# A helical minibinder on the sheet of an Acinetobacter DUF7668 protein

The binder covered a face of β-strands and adjoining loops on the target, a DUF7668 domain-containing protein from Acinetobacter. This surface mixed exposed hydrophobic side chains with charged ones and included the end of the chain. All structures and binding effects described here were computed, and none was measured.

Target sequence: MTNENIFLREFPIYKESMIKILTLMISDDYEELVKNKLAYPSTANEYRVAVNEFAHLSGFVKMTQIPDDVLEDTEVFSLKGDRVNKYIIDVQLWFDDFESDLYAVFCAPINADKLLHLYDIRVM

Starting binder, 91 residues: SLENLAKWLRRNFKSLEEFLKLLKEQSKYFSDNPLEMAEFFGNYAFGKALGKLSKEEIESYEKIFEEHKKDFKSAMRKFVHLYEEIVKGGR

Backbone model:
């Protein structure tokens, strides 16, 4: 029983959506994310606080873009089971042009109408 | 950090044996064989908690983790997702 590694470069629509979401996070526009169903199930303030508290405690000033090659090499994890059928994409967030320990969890349902969305923000 | 991953593991599993059993049962979700990395994490997490690791052994685990940091973090993130979605029924 095996799973194949697949990468974000193989999903240009998801890559485009992720860049849009990250751009809004950089602009601190979490309300726009939640309004357009690009971030759920947390509230706009919950996502904002997770990012801004981490930045403050870590001595970072601002979230910055993730380099394109890093995004393209990001693995797409496929979780398929009886009760779950989704892609999960973890990407480390960057601050002040440095990669950080804070990562965003993005999800999309496999073979469904729904777009990629920000699901959670974690440190691990 | 290695210790944060180890803390998560100790919170969610009673023993190394319990952790490895679940991982073997769910191996179809992984593209490579994660058992060597899982044994590394489990031995660190449970060995340290039981006081069975010398200072030199702890330093060796930390060195090895840093040498393979990207792979260890990727594998553990996937396992956390699997545990949350399949075992706990979603988040």
């Amino acid at each position: 029983m095996t799973n194949e590694n697949i990468f974000l470069r193989e999903f240009p629509i998801y890559k485009e959506s992720m860049i849009k979401i990250l751009t809004l996070m950089i602009s601190d526009d979490y309300e726009e994310l939640v309004k357009n169903k690009l971030a759920y199930p947390s509230t706009a303030n919950e996502y904002r606080v997770a990012v801004n508290e981490f930045a403050h405690l870590s001595g970072f000033v601002k979230m910055t873009q993730i380099p394109d090659d890093v995004l393209e090499d990001t693995e797409v994890f496929s979780l398929k089971g009886d009760r779950v059928n989704k892609y999960i994409i973890d990407v480390q967030l960057w601050f002040d042009d440095f990669e950080s320990d804070l990562y965003a969890v993005f999800c999309a349902p496999i073979n469904a109408d729904k777009l990629l969305h920000l699901y959670d923000i974690r440190v691990m | 950090s290695l210790e944060n991953l180890a803390k998560w593991l100790r919170r969610n599993f009673k023993s190394l044996e319990e952790f490895l059993k679940l991982l073997k049962e769910q191996s179809k979700y992984f593209s490579d064989n994660p058992l060597e990395m899982a044994e590394f994490f489990g031995n660190y997490a449970f060995g340290k908690a039981l006081g069975k690791l010398s200072k030199e052994e702890i330093e060796s685990y930390e060195k090895i983790f840093e040498e393979h940091k990207k792979d260890f973090k990727s594998a553990m993130r996937k396992f956390v997702h699997l545990y949350e979605e399949i075992v706990k029924g979603g988040r």

Each mutant was built on the best design so far, called the template. Residues belong to the binder unless marked as the target's.

## Helix 4 and the sheet

The first mutant was K78V/R91Q. Lys78, on helix 4, had rested on target Phe77 and formed a salt bridge with target Glu75, while the backbone of the terminal Arg91 had hydrogen-bonded to target Tyr119. The takeaway for K78V/R91Q: predicted binding deteriorated sharply. No reliable placement of the binder emerged, and the effects of the swaps could not be separated.

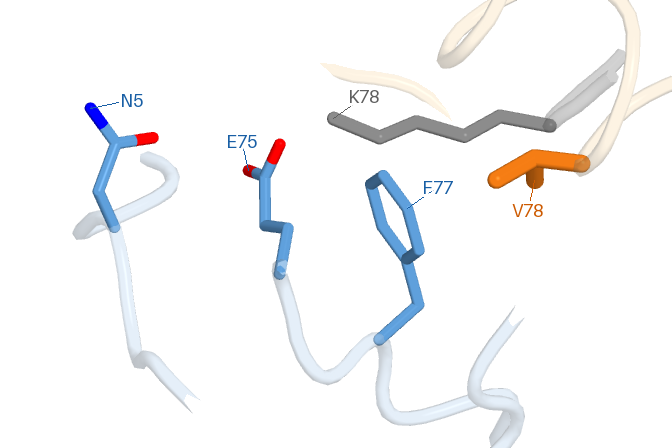
K78V near target Asn5, Glu75 and Phe77, with the old side chain gray, the new one orange and target residues blue. Each close-up shows one of several predicted models, with close polar atoms joined by dashes; the description keeps to bonds found in a majority of the models.

K69P replaced a helix 4 lysine that had no lasting target contact. What K69P did to predicted binding was weaken it. The binder's position became uncertain, perhaps because proline, which lacks a backbone hydrogen-bond donor, distorted the main binding helix.

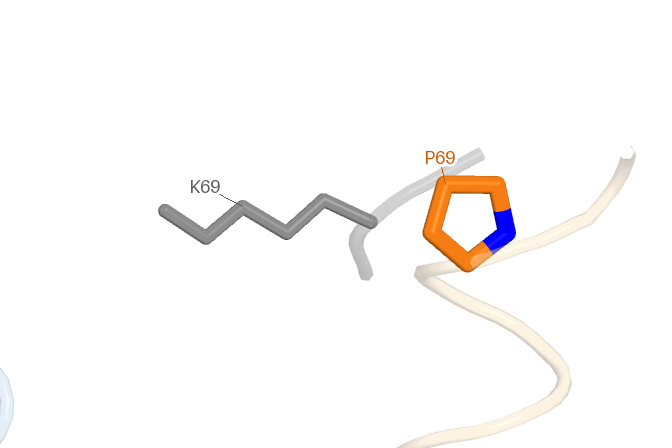
K69P, with no target residue close enough to draw.

R77V shortened a helix 4 arginine that had lain against target Asp90, Gln92 and Tyr103, hydrogen-bonding to the glutamine. I'd call R77V a heavy loser for predicted binding. No dependable complex formed in the model. Valine probably lacked the reach and charge suited to this partly acidic patch.

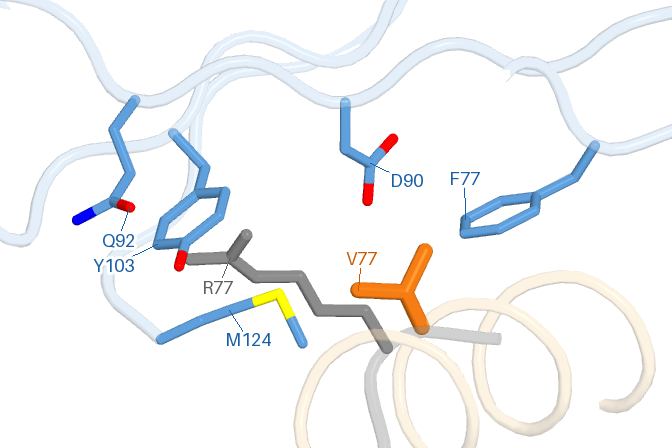
R77V with target Phe77, Asp90, Gln92, Tyr103 and Met124.

## Behind the interface and along its rim

W8F changed a helix 1 tryptophan with no steady hold on the target. When W8F was modeled, the complex was destabilized. Phe8 made no steady contact either, and Arg77 lost its hydrogen bond to target Gln92. The smaller ring may have altered the binder's internal packing.

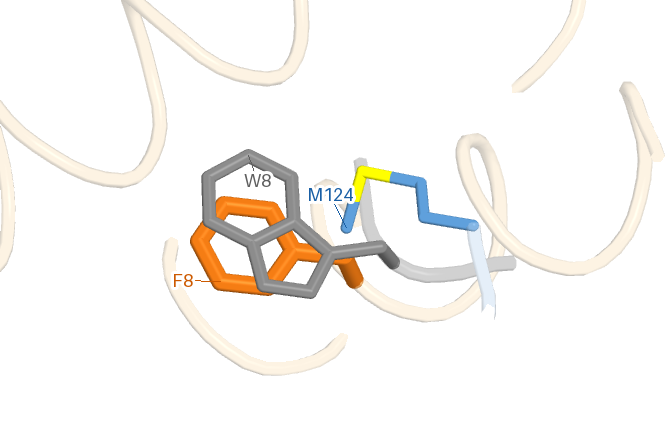
W8F beside target Met124.

N43T altered helix 3, where Asn43 had no persistent target partner. The takeaway for N43T: predicted binding improved, and this mutant became the template. Thr43 also stayed off the target, and Arg77 lost contact with target Gln92. The contacts did not explain the gain, but they suggested that this hydrogen bond was dispensable.

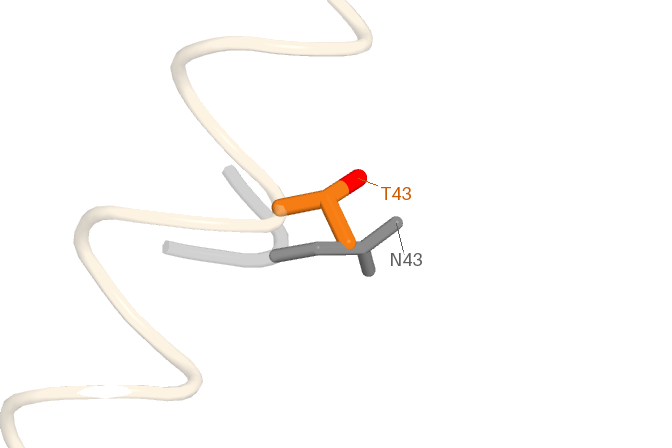
N43T, with no target residue within drawing range.

F13P/E84Y paired a swap at Phe13, a loop residue without steady target contact, with one at Glu84 on helix 4, which had formed a salt bridge to target Arg122. What the pair did to predicted binding was weaken it greatly. The binder could not be placed with confidence, and either swap might have been responsible.

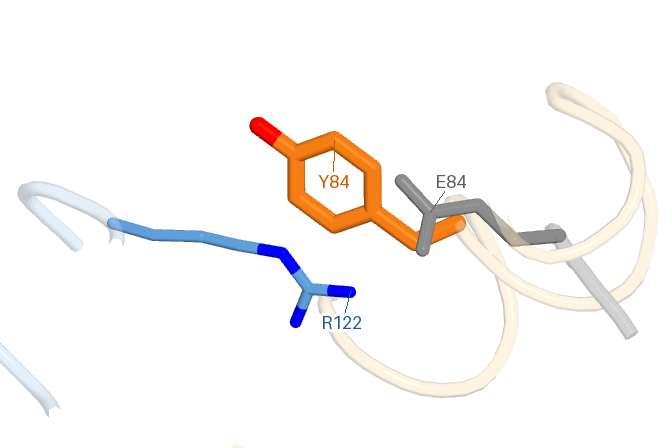
E84Y beside target Arg122.

In F30M/I86K, the loop residue Phe30 had only grazed target Asn3, while Ile86 on helix 4 had leaned on target Val84. I'd call this mutant a loser for predicted binding. Met30 kept the glancing contact, but Lys86 found no steady partner. Leu82 gained target Phe77, while Tyr29 let go of target Leu79 and Lys80. Lost packing along this edge was a plausible cause.

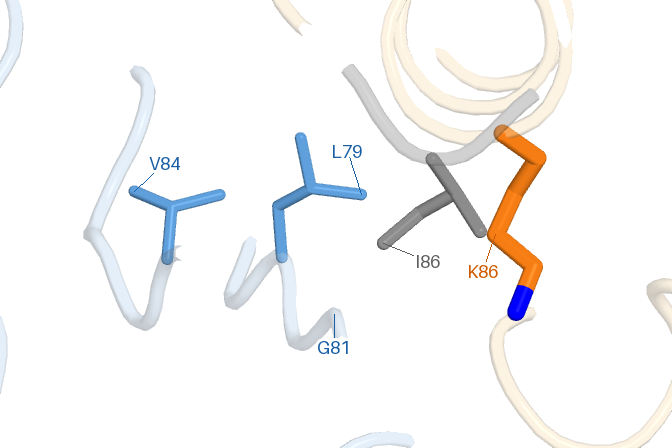
I86K with target Leu79, Gly81 and Val84.

S1G/L82A/E84D shortened three side chains. The N-terminal Ser1 had brushed target Met124, Leu82 on helix 4 had brushed target Leu79, and Glu84 had paired with target Arg122. When these swaps were modeled, the complex was strongly destabilized, leaving no trustworthy arrangement. Keeping a negative charge at position 84 was not enough to preserve it.

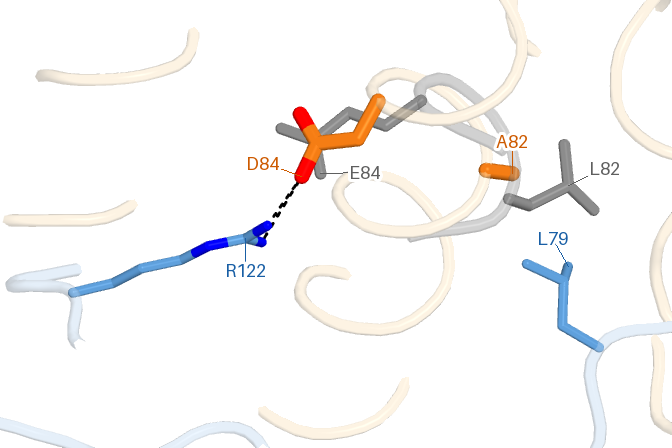
E84D and L82A with target Leu79 and Arg122.

## Around target Phe77 and Met124

N4Y/R77Y/K78R spanned helices 1 and 4. Asn4 had hydrogen-bonded to the backbone of target Met124, Arg77 had rested on target Tyr103, and Lys78 had engaged target Glu75 and Phe77. The takeaway for this mutant: predicted binding deteriorated. Tyr4 only skimmed target Val123, Tyr77 lay on target Met124, and Arg78 kept target Phe77 without the salt bridge. The new packing apparently did not repay the lost polar contacts.

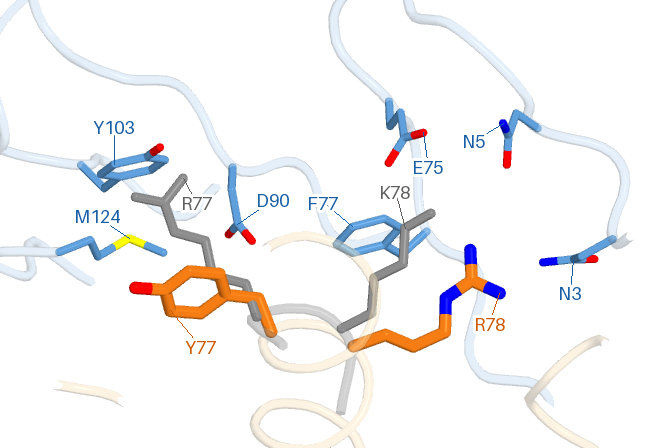
R77Y and K78R with target residues including Glu75, Phe77, Asp90, Tyr103 and Met124.

S1V/V80W changed two neighbors of target Met124: Ser1 had touched it lightly, and Val80 on helix 4 had sat against it. What S1V/V80W did to predicted binding was weaken it. Both new side chains packed against that methionine, so extra hydrophobic bulk there seemed no benefit in itself.

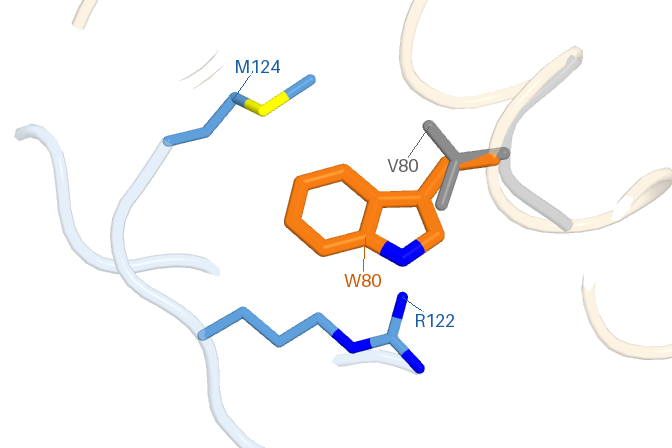
V80W with target Arg122 and Met124.

S74A/K78R changed the helix 4 partners of target Glu75. Ser74 had hydrogen-bonded to it, and Lys78 had formed the salt bridge while resting on target Phe77. I'd call S74A/K78R a major loser for predicted binding. The binding geometry was unresolved. Alanine's missing hydroxyl may have mattered, although arginine's different shape could also have contributed.

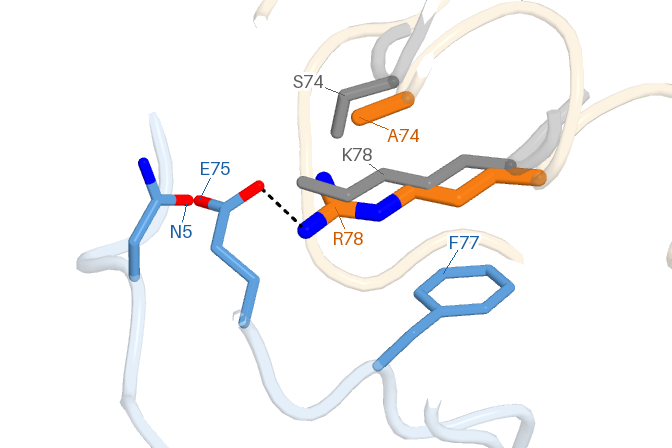
K78R and S74A with target Asn5, Glu75 and Phe77.

## Target Arg122 and the supporting scaffold

In P34A/H68N/E84Y, neither Pro34 on helix 3 nor His68 on helix 4 had held a target contact, while Glu84 had paired with target Arg122. When this mutant was modeled, the complex was stabilized, and all three swaps joined N43T in the template.

Tyr84 lay against target Arg122, plausibly because aromatic rings pack well on arginine's flat charged group. Ala34 and Asn68 stayed off the target. Elsewhere, Asn4 gained a hydrogen bond to target Asp101, Trp8 reached target Met124, and Arg77 met target Phe77. Lys78 lost its salt bridge, and Tyr29 stopped packing against target Lys80. No single swap could be credited.

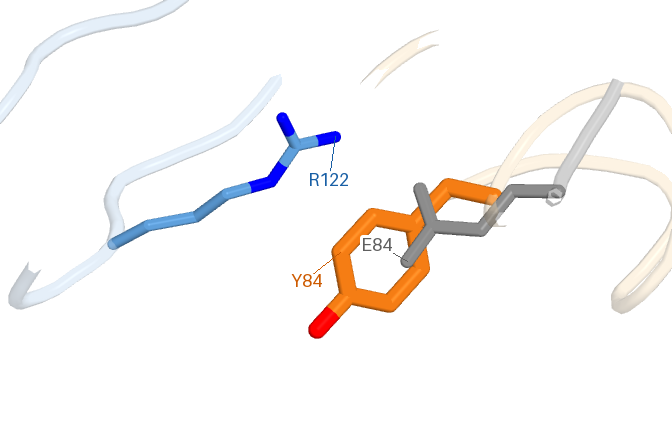
E84Y and target Arg122.

A38I enlarged a helix 3 alanine that had no regular target partner. The takeaway for A38I: predicted binding deteriorated. Ile38 gained no partner, and Ser1 lost its backbone hydrogen bond to target Met124. Target Tyr119 lost contacts with Glu85 and Arg91 but gained a hydrogen bond to the Gly90 backbone. The bulkier residue may have nudged the binder's helices.

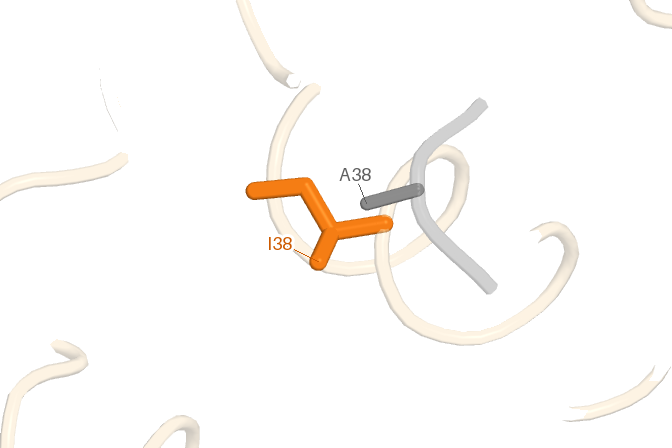
A38I, with no target residue near enough to show.

F13P was then made alone, again in the loop where phenylalanine had made no steady target contact. What F13P did to predicted binding was weaken it severely. No credible docked arrangement remained, possibly because proline strained the loop or removed internal packing. This swap could therefore account for the earlier result with F13P/E84Y.

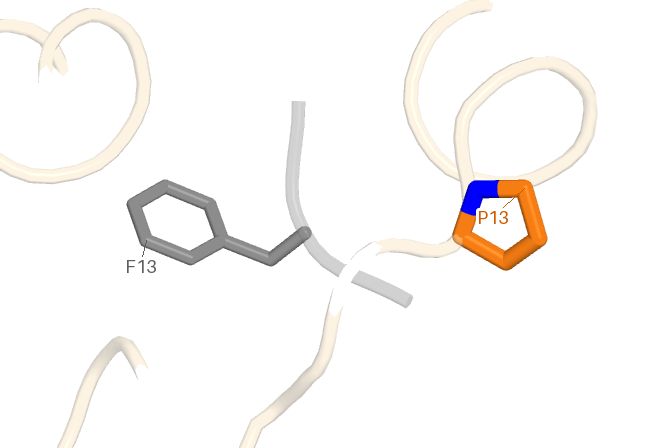
F13P, with no target residue close enough to appear.

## The middle and edges of the sheet

In R77M/G90W, Arg77 had contacted target Phe77 and Tyr103 and formed a salt bridge with target Asp90, while Gly90 in the tail had just reached target Tyr119. I'd call this mutant a loser for predicted binding by a wide margin. Met77 lay on target Phe77 and Met124 without the salt bridge, and Trp90 still only grazed the tyrosine. Asn4 gained a hydrogen bond to the backbone of target Met124, but Arg91 left target Pro41 and Ser42. As with valine and tyrosine, the missing charge at position 77 was a likely contributor.

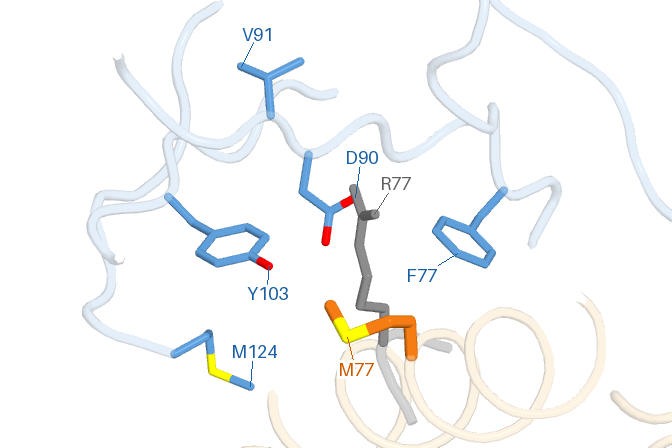
R77M with target Phe77, Asp90, Val91, Tyr103 and Met124.

L20K/K28E changed two helix 2 residues, neither in steady contact with the target in the template. When the pair was modeled, the complex was essentially unaffected in stability, and the swaps were not kept. Lys20 found no partner. Glu28 met target Gly81 and hydrogen-bonded to the backbone of target Asp82, and Tyr29 gained contacts nearby. Repulsion from that aspartate, together with contacts lost by Ser1 and Asn4, may have canceled the gains.

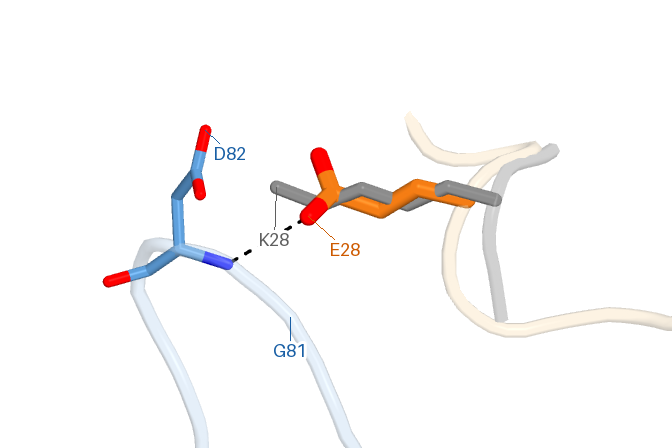
K28E with target Gly81 and Asp82.

In L5H/H81N, Leu5 on helix 1 had lightly touched target Met124. His81 on helix 4 had sat against target Phe77, Ile88, Asp90 and Val105, hydrogen-bonding to target Asp90 and Arg122. The takeaway for L5H/H81N: predicted binding improved, and the mutant became the template.

His5 packed against target Met124, and Asn81 kept both hydrogen-bond partners while resting on target Phe77 and Ile88. Ser1 gained a hydrogen bond to target Asp101 and Val80 reached target Arg122, although Arg77 lost its salt bridge and its contact with target Phe77. The smaller asparagine may have let the helices settle differently, but neither swap was tested alone.

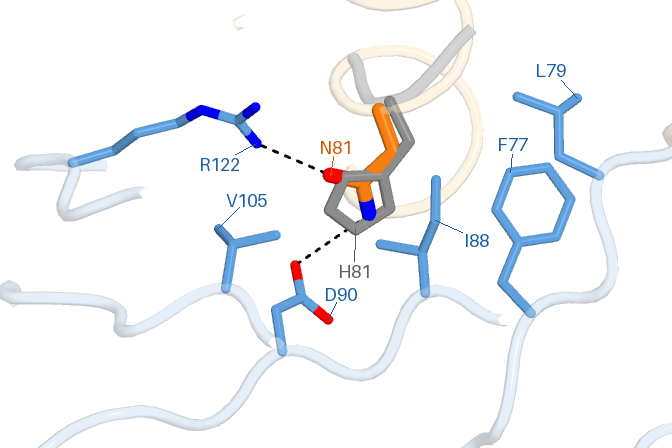
H81N with target Phe77, Leu79, Ile88, Asp90, Val105 and Arg122.

## The whole interface

The best design carried L5H/P34A/N43T/H68N/H81N/E84Y. It was predicted to bind far better than the starting binder, with a confidently modeled interface.

Final binder: SLENHAKWLRRNFKSLEEFLKLLKEQSKYFSDNALEMAEFFGTYAFGKALGKLSKEEIESYEKIFEENKKDFKSAMRKFVNLYYEIVKGGR

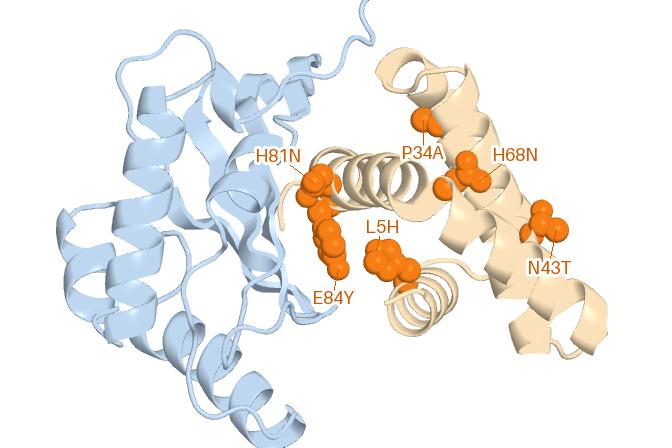
The final complex, with the target pale blue, the binder pale orange and side chains that differ from the start as orange spheres.

The predictions favored an intact helix 4 across the sheet, with a long, positive side chain at position 77 near target Asp90 and Tyr103. Every mutant lacking Arg77 fared worse, although its individual bonds came and went. The favored combinations placed a compact hydrogen-bonding residue at 81, between target Asp90 and Arg122, and an aromatic ring at 84 against that arginine. They retained Ser74 for target Glu75, Lys78 for target Phe77, and Glu85 for target Lys86.

At the edges, the favored design gathered Asn4, His5, Trp8 and a small hydrophobic Val80 around target Met124, with polar residues at 1 and 4 for target Asp101. Tyr29 held target Leu79 and Lys80, and Arg91 held target Tyr119 and Asp120.

The predictions disfavored proline at 13 or 69, a smaller ring at 8 and isoleucine at 38, so positions without steady target contact mattered too. They also argued against replacing Lys78, putting tryptophan at 80 or placing lysine at 86, though these were tested only alongside other swaps.